The binder covers a patch of the DUF2442 domain-containing protein from Cyanobacteriota where a strand runs through a loop into a helix, presenting an aromatic side chain among polar and charged ones. The binder is a nanobody, and both chains are numbered sequentially. All structures and outcomes here come from computational prediction and evaluation of the interface, not from measurement.

Target: MSSMVVKQILSWQIPPDVPNLPANLMSGAIVRLTIEFDGHGYCLLVKETNGDYTFSEWHASLKTAEKRATQLFSPKGRDWETVGLQ

Starting nanobody: QVQLVESGGGLVQAGGSLRLSCAASGFTSDNNVMHWYRQAPGKEREWVAAINAGDGSLHYADSVKGRFTISRDNAKNTVYLQMNSLKPEDTAVYYCNVVIFYSDDDYDEYWGQGTQVTVSA

Structure prediction before any mutation:
């Protein structure tokens, strides 16, 4: 079964003072965040737009994937676009 | 008292294999996901593999697909990571992690203390 994107932030600028920001990512950098459903759970994928930073992590629920993204990169719930549902 | 104890780490030459174990205790619910993470010196902790106790599904980071296998012995409440074709880039402290769900919004996360894997060229 192919994965499908269910949530995304196509262009997220890392704000200043993120408490647990990964060491190879700087404030002001721009990342793409996606959460993909794979038929069993959700993969949080993050890729720096003009850099080499990448991240992936599998989660059993959408809520845990969103919470991890907030912990690392600081987006809020309202920043996400829901994909494929109206 | 959830406890996770990793073992099986060591020194191995590139191309070799190791099997890590994570002995888990202090919970009985099958509504959990057990993970392996790793952290190399000077790098962020990264997710490696997961097994969902509920449906038995297995999940891998792209960097380890085809080389690493996660498995579980339910009778011993133990999760394994079989690591084959090891590369120097696999050198890290490997951590066991469990997420125990009470609902989508209500879960606990626990970490082991880690086991060192060193792959020499």
């Amino acid at each position: 079964m192919s994965s499908m994107v269910v949530k995304q932030i196509l262009s997220w600028q890392i704000p200043p003072d993120v408490p647990n920001l990964p060491a190879n990512l700087m404030s002001g950098a721009i990342v793409r965040l996606t959460i993909e459903f794979d038929g069993h759970g959700y993969c949080l994928l993050v890729k720096e737009t003009n850099g080499d930073y990448t991240f992936s992590e599998w989660h059993a629920s959408l809520k845990t994937a969103e919470k991890r993204a907030t912990q690392l990169f600081s987006p809020k719930g309202r920043d996400w676009e829901t994909v494929g549902l109206q | 008292q959830v406890q996770l104890v990793e073992s099986g780490g060591g020194l191995v030459q590139a191309g070799g294999s190791l099997r890590l174990s994570c002995a888990a205790s202090g919970f009985t619910s099958d509504n959990n996901v057990m993970h392996w993470y790793r952290q190399a010196p000077g790098k962020e902790r990264e997710w490696v593999a997961a097994i969902n106790a509920g449906d038995g599904s297995l999940h891998y980071a792209d960097s380890v697909k085809g080389r690493f296998t996660i498995s579980r012995d339910n009778a011993k409440n133990t999760v394994y990571l079989q690591m084959n074709s090891l590369k120097p880039e696999d050198t890290a402290v490997y951590y066991c992690n469990v997420v125990i769900f009470y609902s989508d919004d209500d879960y606990d996360e626990y970490w082991g203390q880690g086991t060192q894997v060193t792959v020499s060229a």

At the outset, the binder's Val33, Trp47, Ala50 and His59 gather around target Trp58. Framework Tyr37 hydrogen-bonds to target Glu57, CDR2 meets target His40, and CDR3 lies against the target's Ala60, Lys63 and Thr64.

The predicted consequence of His59Asp + Tyr107Ser is weakened binding. Binder His59, in CDR2, rests against target His40 and Trp58 and hydrogen-bonds to the latter, while Tyr107, in CDR3, leans on target Thr64. Both rings give way to small polar groups, probably costing contact surface, though the variant cannot be placed with confidence.

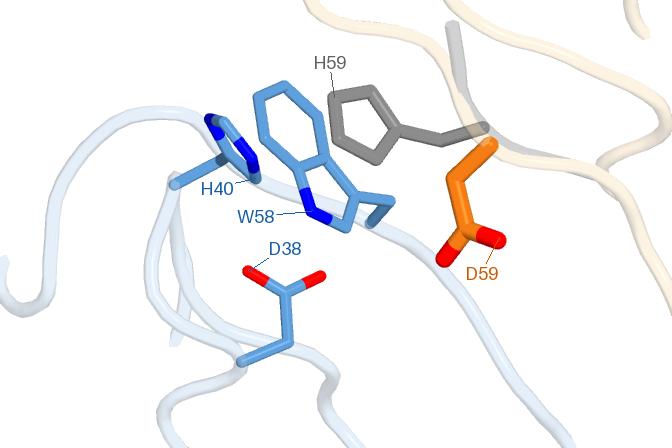
His59Asp overlaid on the earlier pose near target Asp38, His40 and Trp58, with the old side chain gray, the new orange and target residues blue. Dashes in these pictures mark polar contacts in a single prediction; some don't hold up in repeat predictions, and the text doesn't count them.

The His35Ile mutant shows diminished binding in the model. This CDR1 histidine only grazes target Trp58, and no reliable pose emerges for isoleucine. The position may need a polar group, which isoleucine lacks.

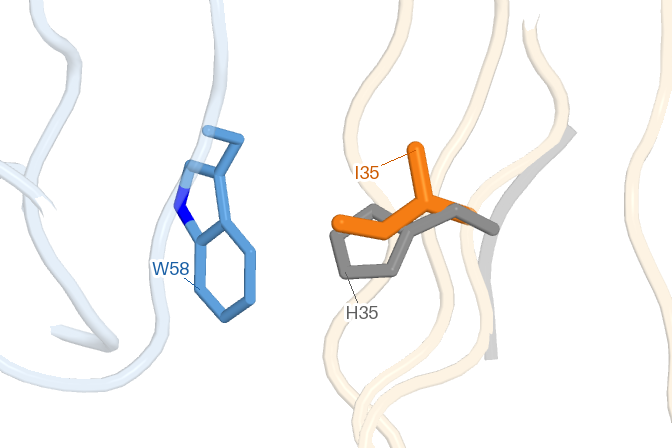
His35Ile overlaid on the earlier pose beside target Trp58.

Applied to the current lead, Val33Ile + Phe101Arg is predicted to disfavor binding. CDR1 Val33 sits on target Trp58, and CDR3 Phe101 on target Ala60 and Thr64. The new pose is uncertain, but either extra bulk at the tryptophan or a charge replacing the ring could be responsible.

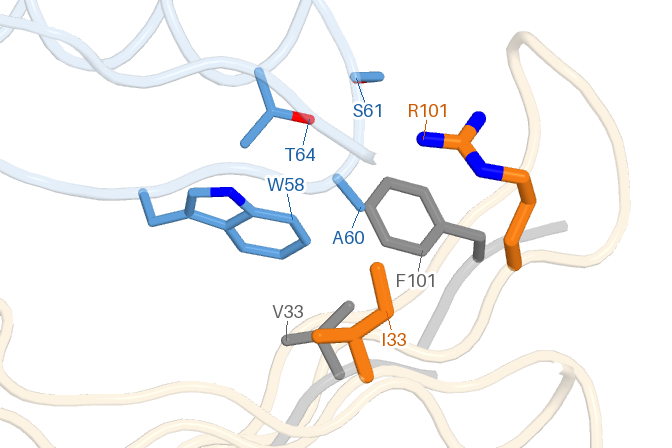
Val33Ile + Phe101Arg with target Trp58, Ala60 and Thr64.

His59Phe + Tyr107Ser leads to weaker computed binding and no dependable pose. Phenylalanine keeps a ring at binder position 59 but cannot hydrogen-bond to target Trp58. Since serine again removes the ring from target Thr64, the two effects cannot be separated.

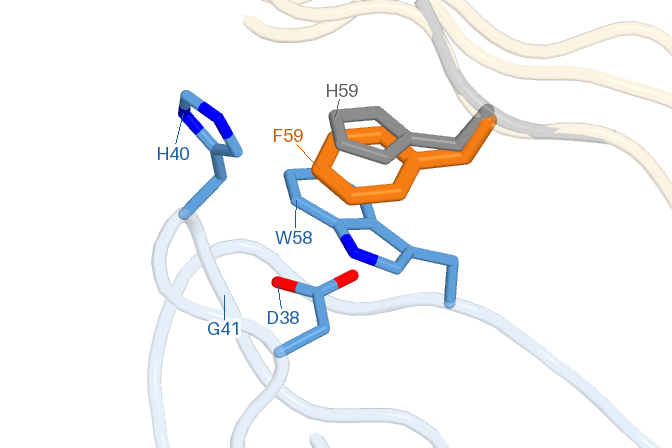
His59Phe overlaid on the earlier pose near target Asp38, His40 and Trp58.

In the Asn52Asp + Asp105Asn mutant, predicted binding is diminished. CDR2 Asn52 just brushes target Trp58 and Ala60, whereas CDR3 Asp105 forms a salt bridge with target Lys63. The pose is unresolved, but a neutral amide cannot sustain that bridge, and the new charge beside nonpolar residues may also hurt.

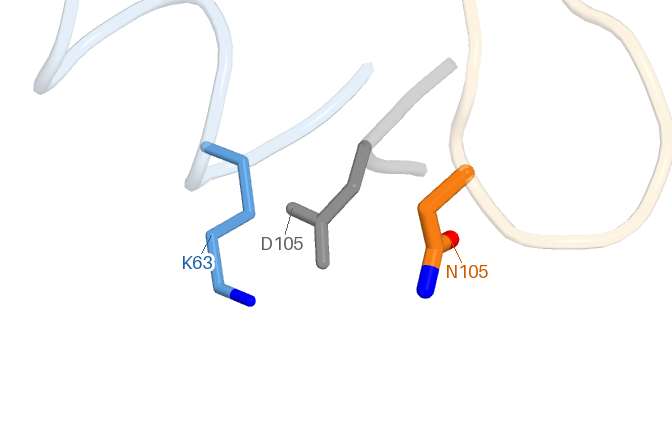
Asp105Asn overlaid on the earlier pose beside target Lys63.

On its own, Phe101Ile disfavors binding in the model, leaving the placement in doubt. Isoleucine is still hydrophobic, so the surface at target Ala60 and Thr64 seems to suit the particular shape of phenylalanine.

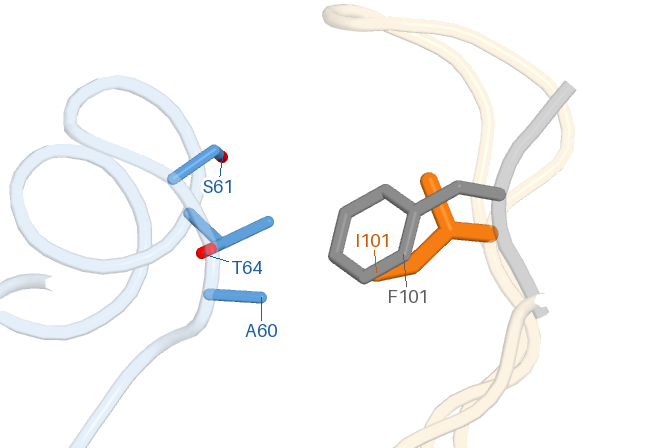
Phe101Ile with target Ala60, Ser61 and Thr64.

The expected result of His59Ile + Tyr107Trp is weakened binding, again without a trustworthy pose. Isoleucine cannot supply the hydrogen bond to target Trp58, and tryptophan may fit target Thr64 less well than tyrosine.

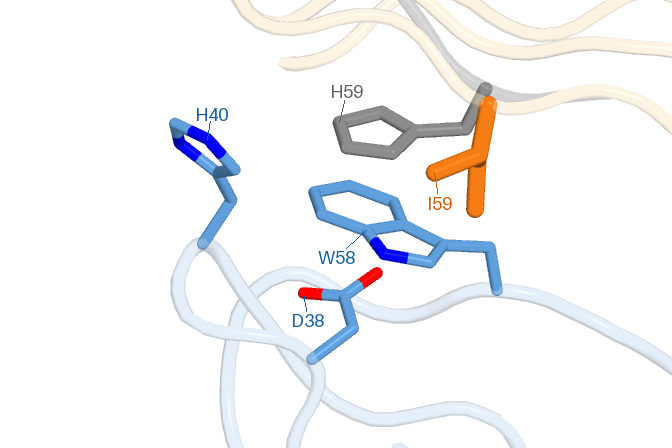
His59Ile overlaid on the earlier pose near target Asp38, His40 and Trp58.

For the His35Met + His59Val mutant, modelled binding is diminished and the pose unsettled. Both binder histidines near target Trp58 become nonpolar, which suggests a need for hydrogen bonding there. Every replacement of binder His59 has fared worse, though always alongside another substitution.

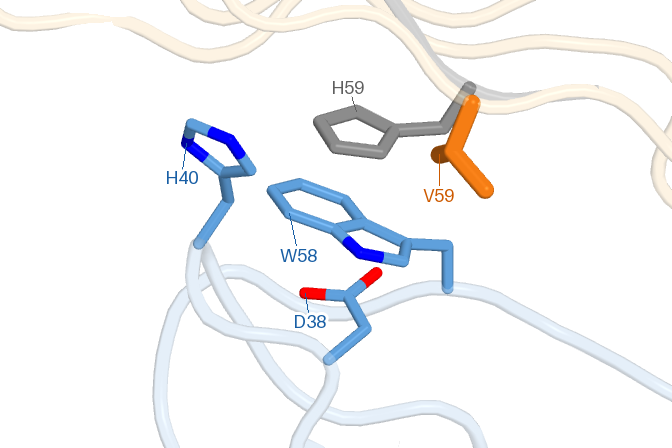
His59Val overlaid on the earlier pose near target Asp38, His40 and Trp58.

Introduced into the current lead, Asp105Ala + Tyr107His is computed to disfavor binding. Alanine removes the charge that pairs with target Lys63, and histidine offers target Thr64 a smaller ring. With no firm pose, either could account for the loss.

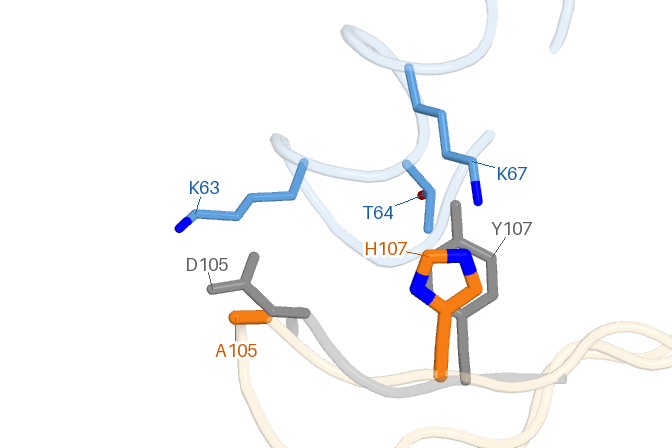
Asp105Ala + Tyr107His with target Lys63, Thr64 and Lys67.

The predicted consequence of Ala53Ser + Val99Gln is strengthened binding, and this becomes the current lead. Neither original residue holds a steady contact, nor does the new CDR2 serine, while Gln99 in CDR3 just reaches the target's His59. Elsewhere, the binder's own His59 gains a hydrogen bond to target Asp38, and its Ala50 eases off target Trp58. A small resettling of the interface may explain the gain, which cannot be assigned to either substitution.

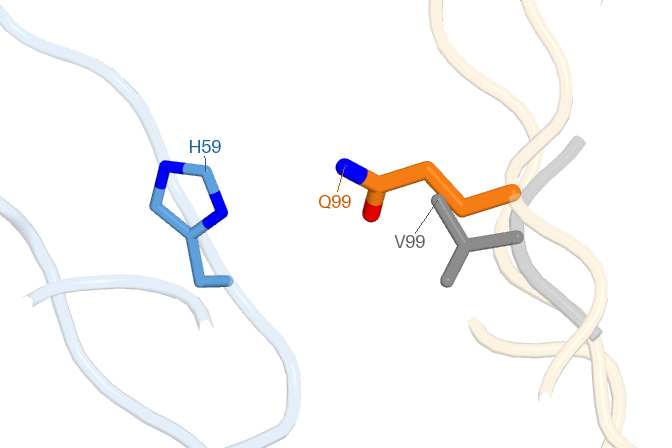
Val99Gln beside target His59.

The Tyr107Phe mutant of this lead shows greatly diminished binding in the prediction, with no convincing pose. Only a hydroxyl is removed, and the tyrosine's packing on target Thr64 does not explain so large an effect. Together with the serine, tryptophan and histidine variants, this suggests that both ring shape and hydroxyl matter.

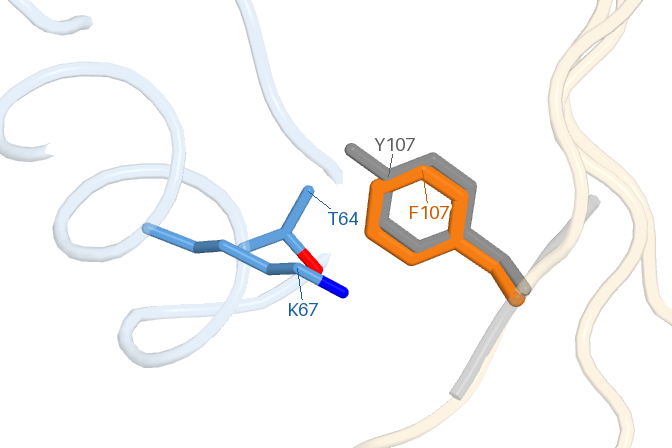
Tyr107Phe with target Thr64 and Lys67.

Applied to the current lead, Ala50Leu + Ser57Leu strongly disfavors modelled binding. In CDR2, Ala50 lies at the edge of target Trp58 and Ser57 rests on target His40. The leucines may crowd these rings, although the pose is too uncertain to show it.

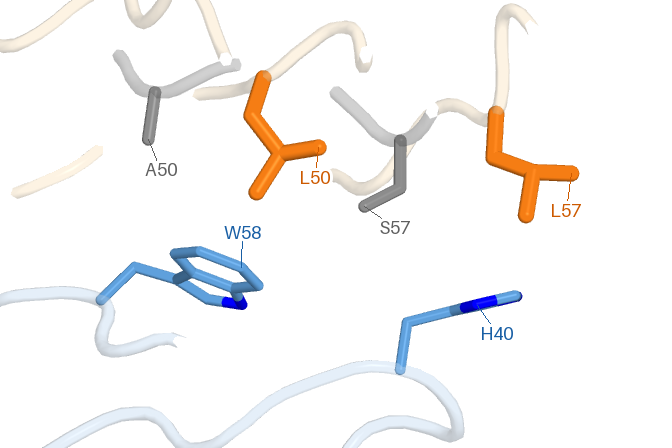
Ala50Leu + Ser57Leu with target His40 and Trp58.

Val33Ile + Phe101Tyr results in much weaker predicted binding and no secure placement. The additions are small, a carbon beside target Trp58 and a hydroxyl on the ring covering target Ala60. Both sites may be closely fitted, but Val33Ile is never tested alone.

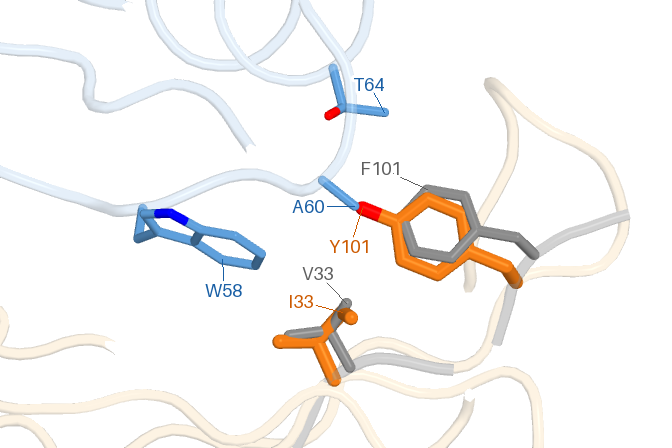
Val33Ile + Phe101Tyr with target Trp58, Ala60 and Thr64.

In the Ala50Val + Asp55Tyr mutant, computed binding is sharply diminished. Ala50 and Asp55, both in CDR2, now only skim target Trp58 and His40, respectively. The variant has no clear pose, but enlarging CDR2 residues near these rings again goes badly, perhaps for lack of room.

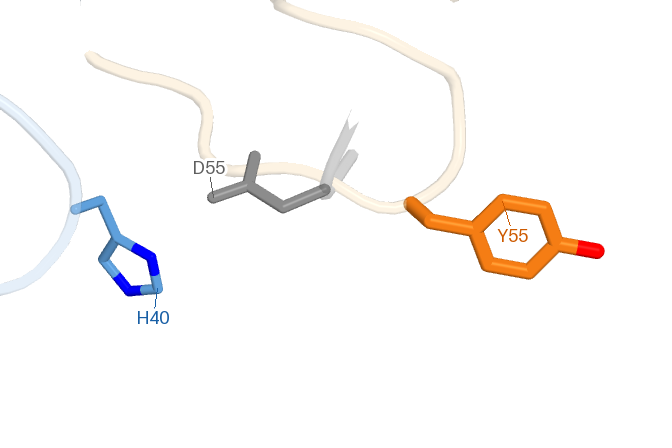
Asp55Tyr overlaid on the earlier pose beside target His40.

Added to the current lead, Gly54Lys + Ser103Asp is predicted to favor binding strongly, and both are carried forward. Neither position, in CDR2 and CDR3 respectively, contacts the target steadily before or after. However, binder Asp105 gains a hydrogen bond to target Ser61, and binder Asp106 a salt bridge with target Lys67. The substitutions may reshape the loops, or the added acid may complement the helix lysines; their contributions are not isolated.

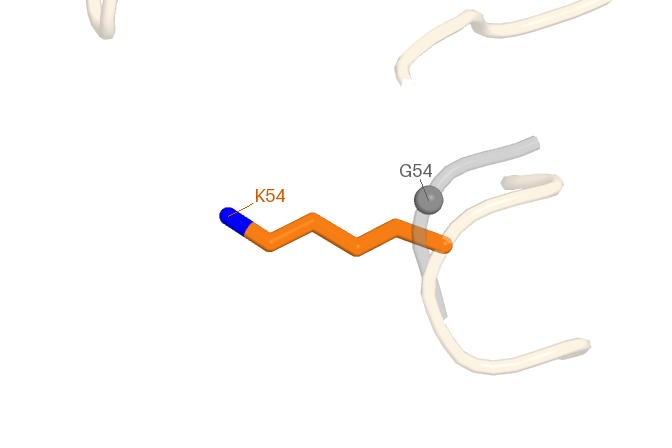
Gly54Lys, with no target residue close enough to draw.

The modelled consequence of His35Lys is strengthened binding, and it joins the current lead. Where histidine only grazed target Trp58, lysine hydrogen-bonds to that residue's backbone. Its long, flexible chain plausibly delivers a donor to the strand, something the isoleucine and methionine tried on the starting design cannot do.

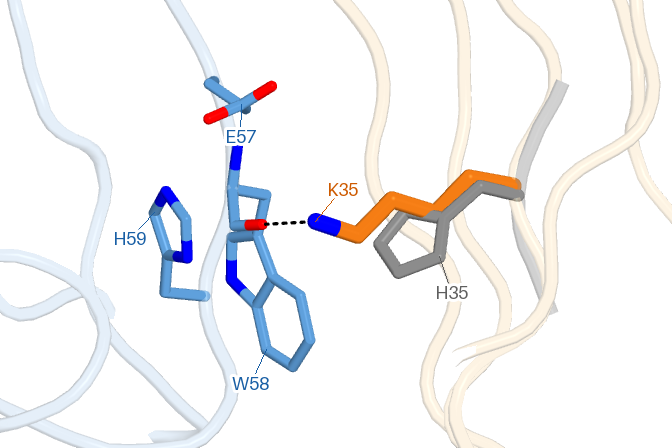
His35Lys with target Glu57, Trp58 and His59.

The best design overall is His35Lys + Ala53Ser + Gly54Lys + Val99Gln + Ser103Asp. Its predicted binding is far better than that of the start, and its interface is modelled with confidence.

Final nanobody: QVQLVESGGGLVQAGGSLRLSCAASGFTSDNNVMKWYRQAPGKEREWVAAINSKDGSLHYADSVKGRFTISRDNAKNTVYLQMNSLKPEDTAVYYCNVQIFYDDDDYDEYWGQGTQVTVSA

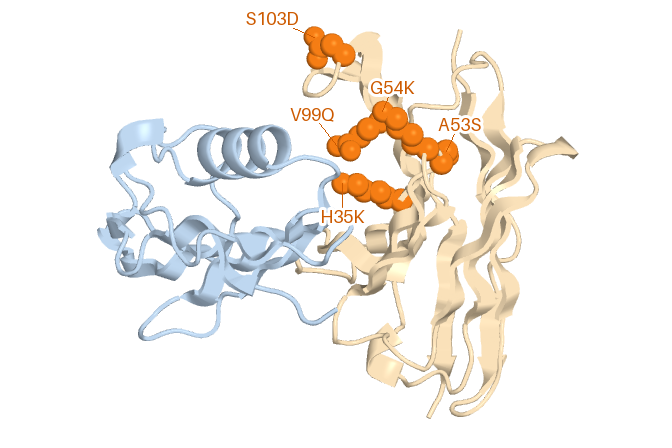
The whole final complex, with the target pale blue, the binder pale orange and the changed side chains as orange spheres.

The predictions favor a binder built around target Trp58, with Val33, Trp47 and Asn52 against it and a long donor, Lys35, reaching its backbone. Histidine suits binder position 59, where it packs on target His40 and Trp58 and hydrogen-bonds to the target's Asp38 and Trp58. Framework Tyr37 and Glu44 add hydrogen bonds to target Glu57 and Tyr53, though neither is varied here. Toward the helix, the preferred CDR3 has Phe101 on target Ala60, Tyr107 on target Thr64, and acids at 105 and 106 facing the target's Ser61, Lys63 and Lys67.

The models argue against replacing those CDR3 aromatics, even conservatively, and against a nonpolar residue at binder position 35. On the evidence of paired substitutions, they also discourage losing binder His59 or Asp105 and adding bulk at 33, 50, 55 or 57. The predicted gains come from polar or charged side chains at positions with little or no previous contact, leaving the established core in place.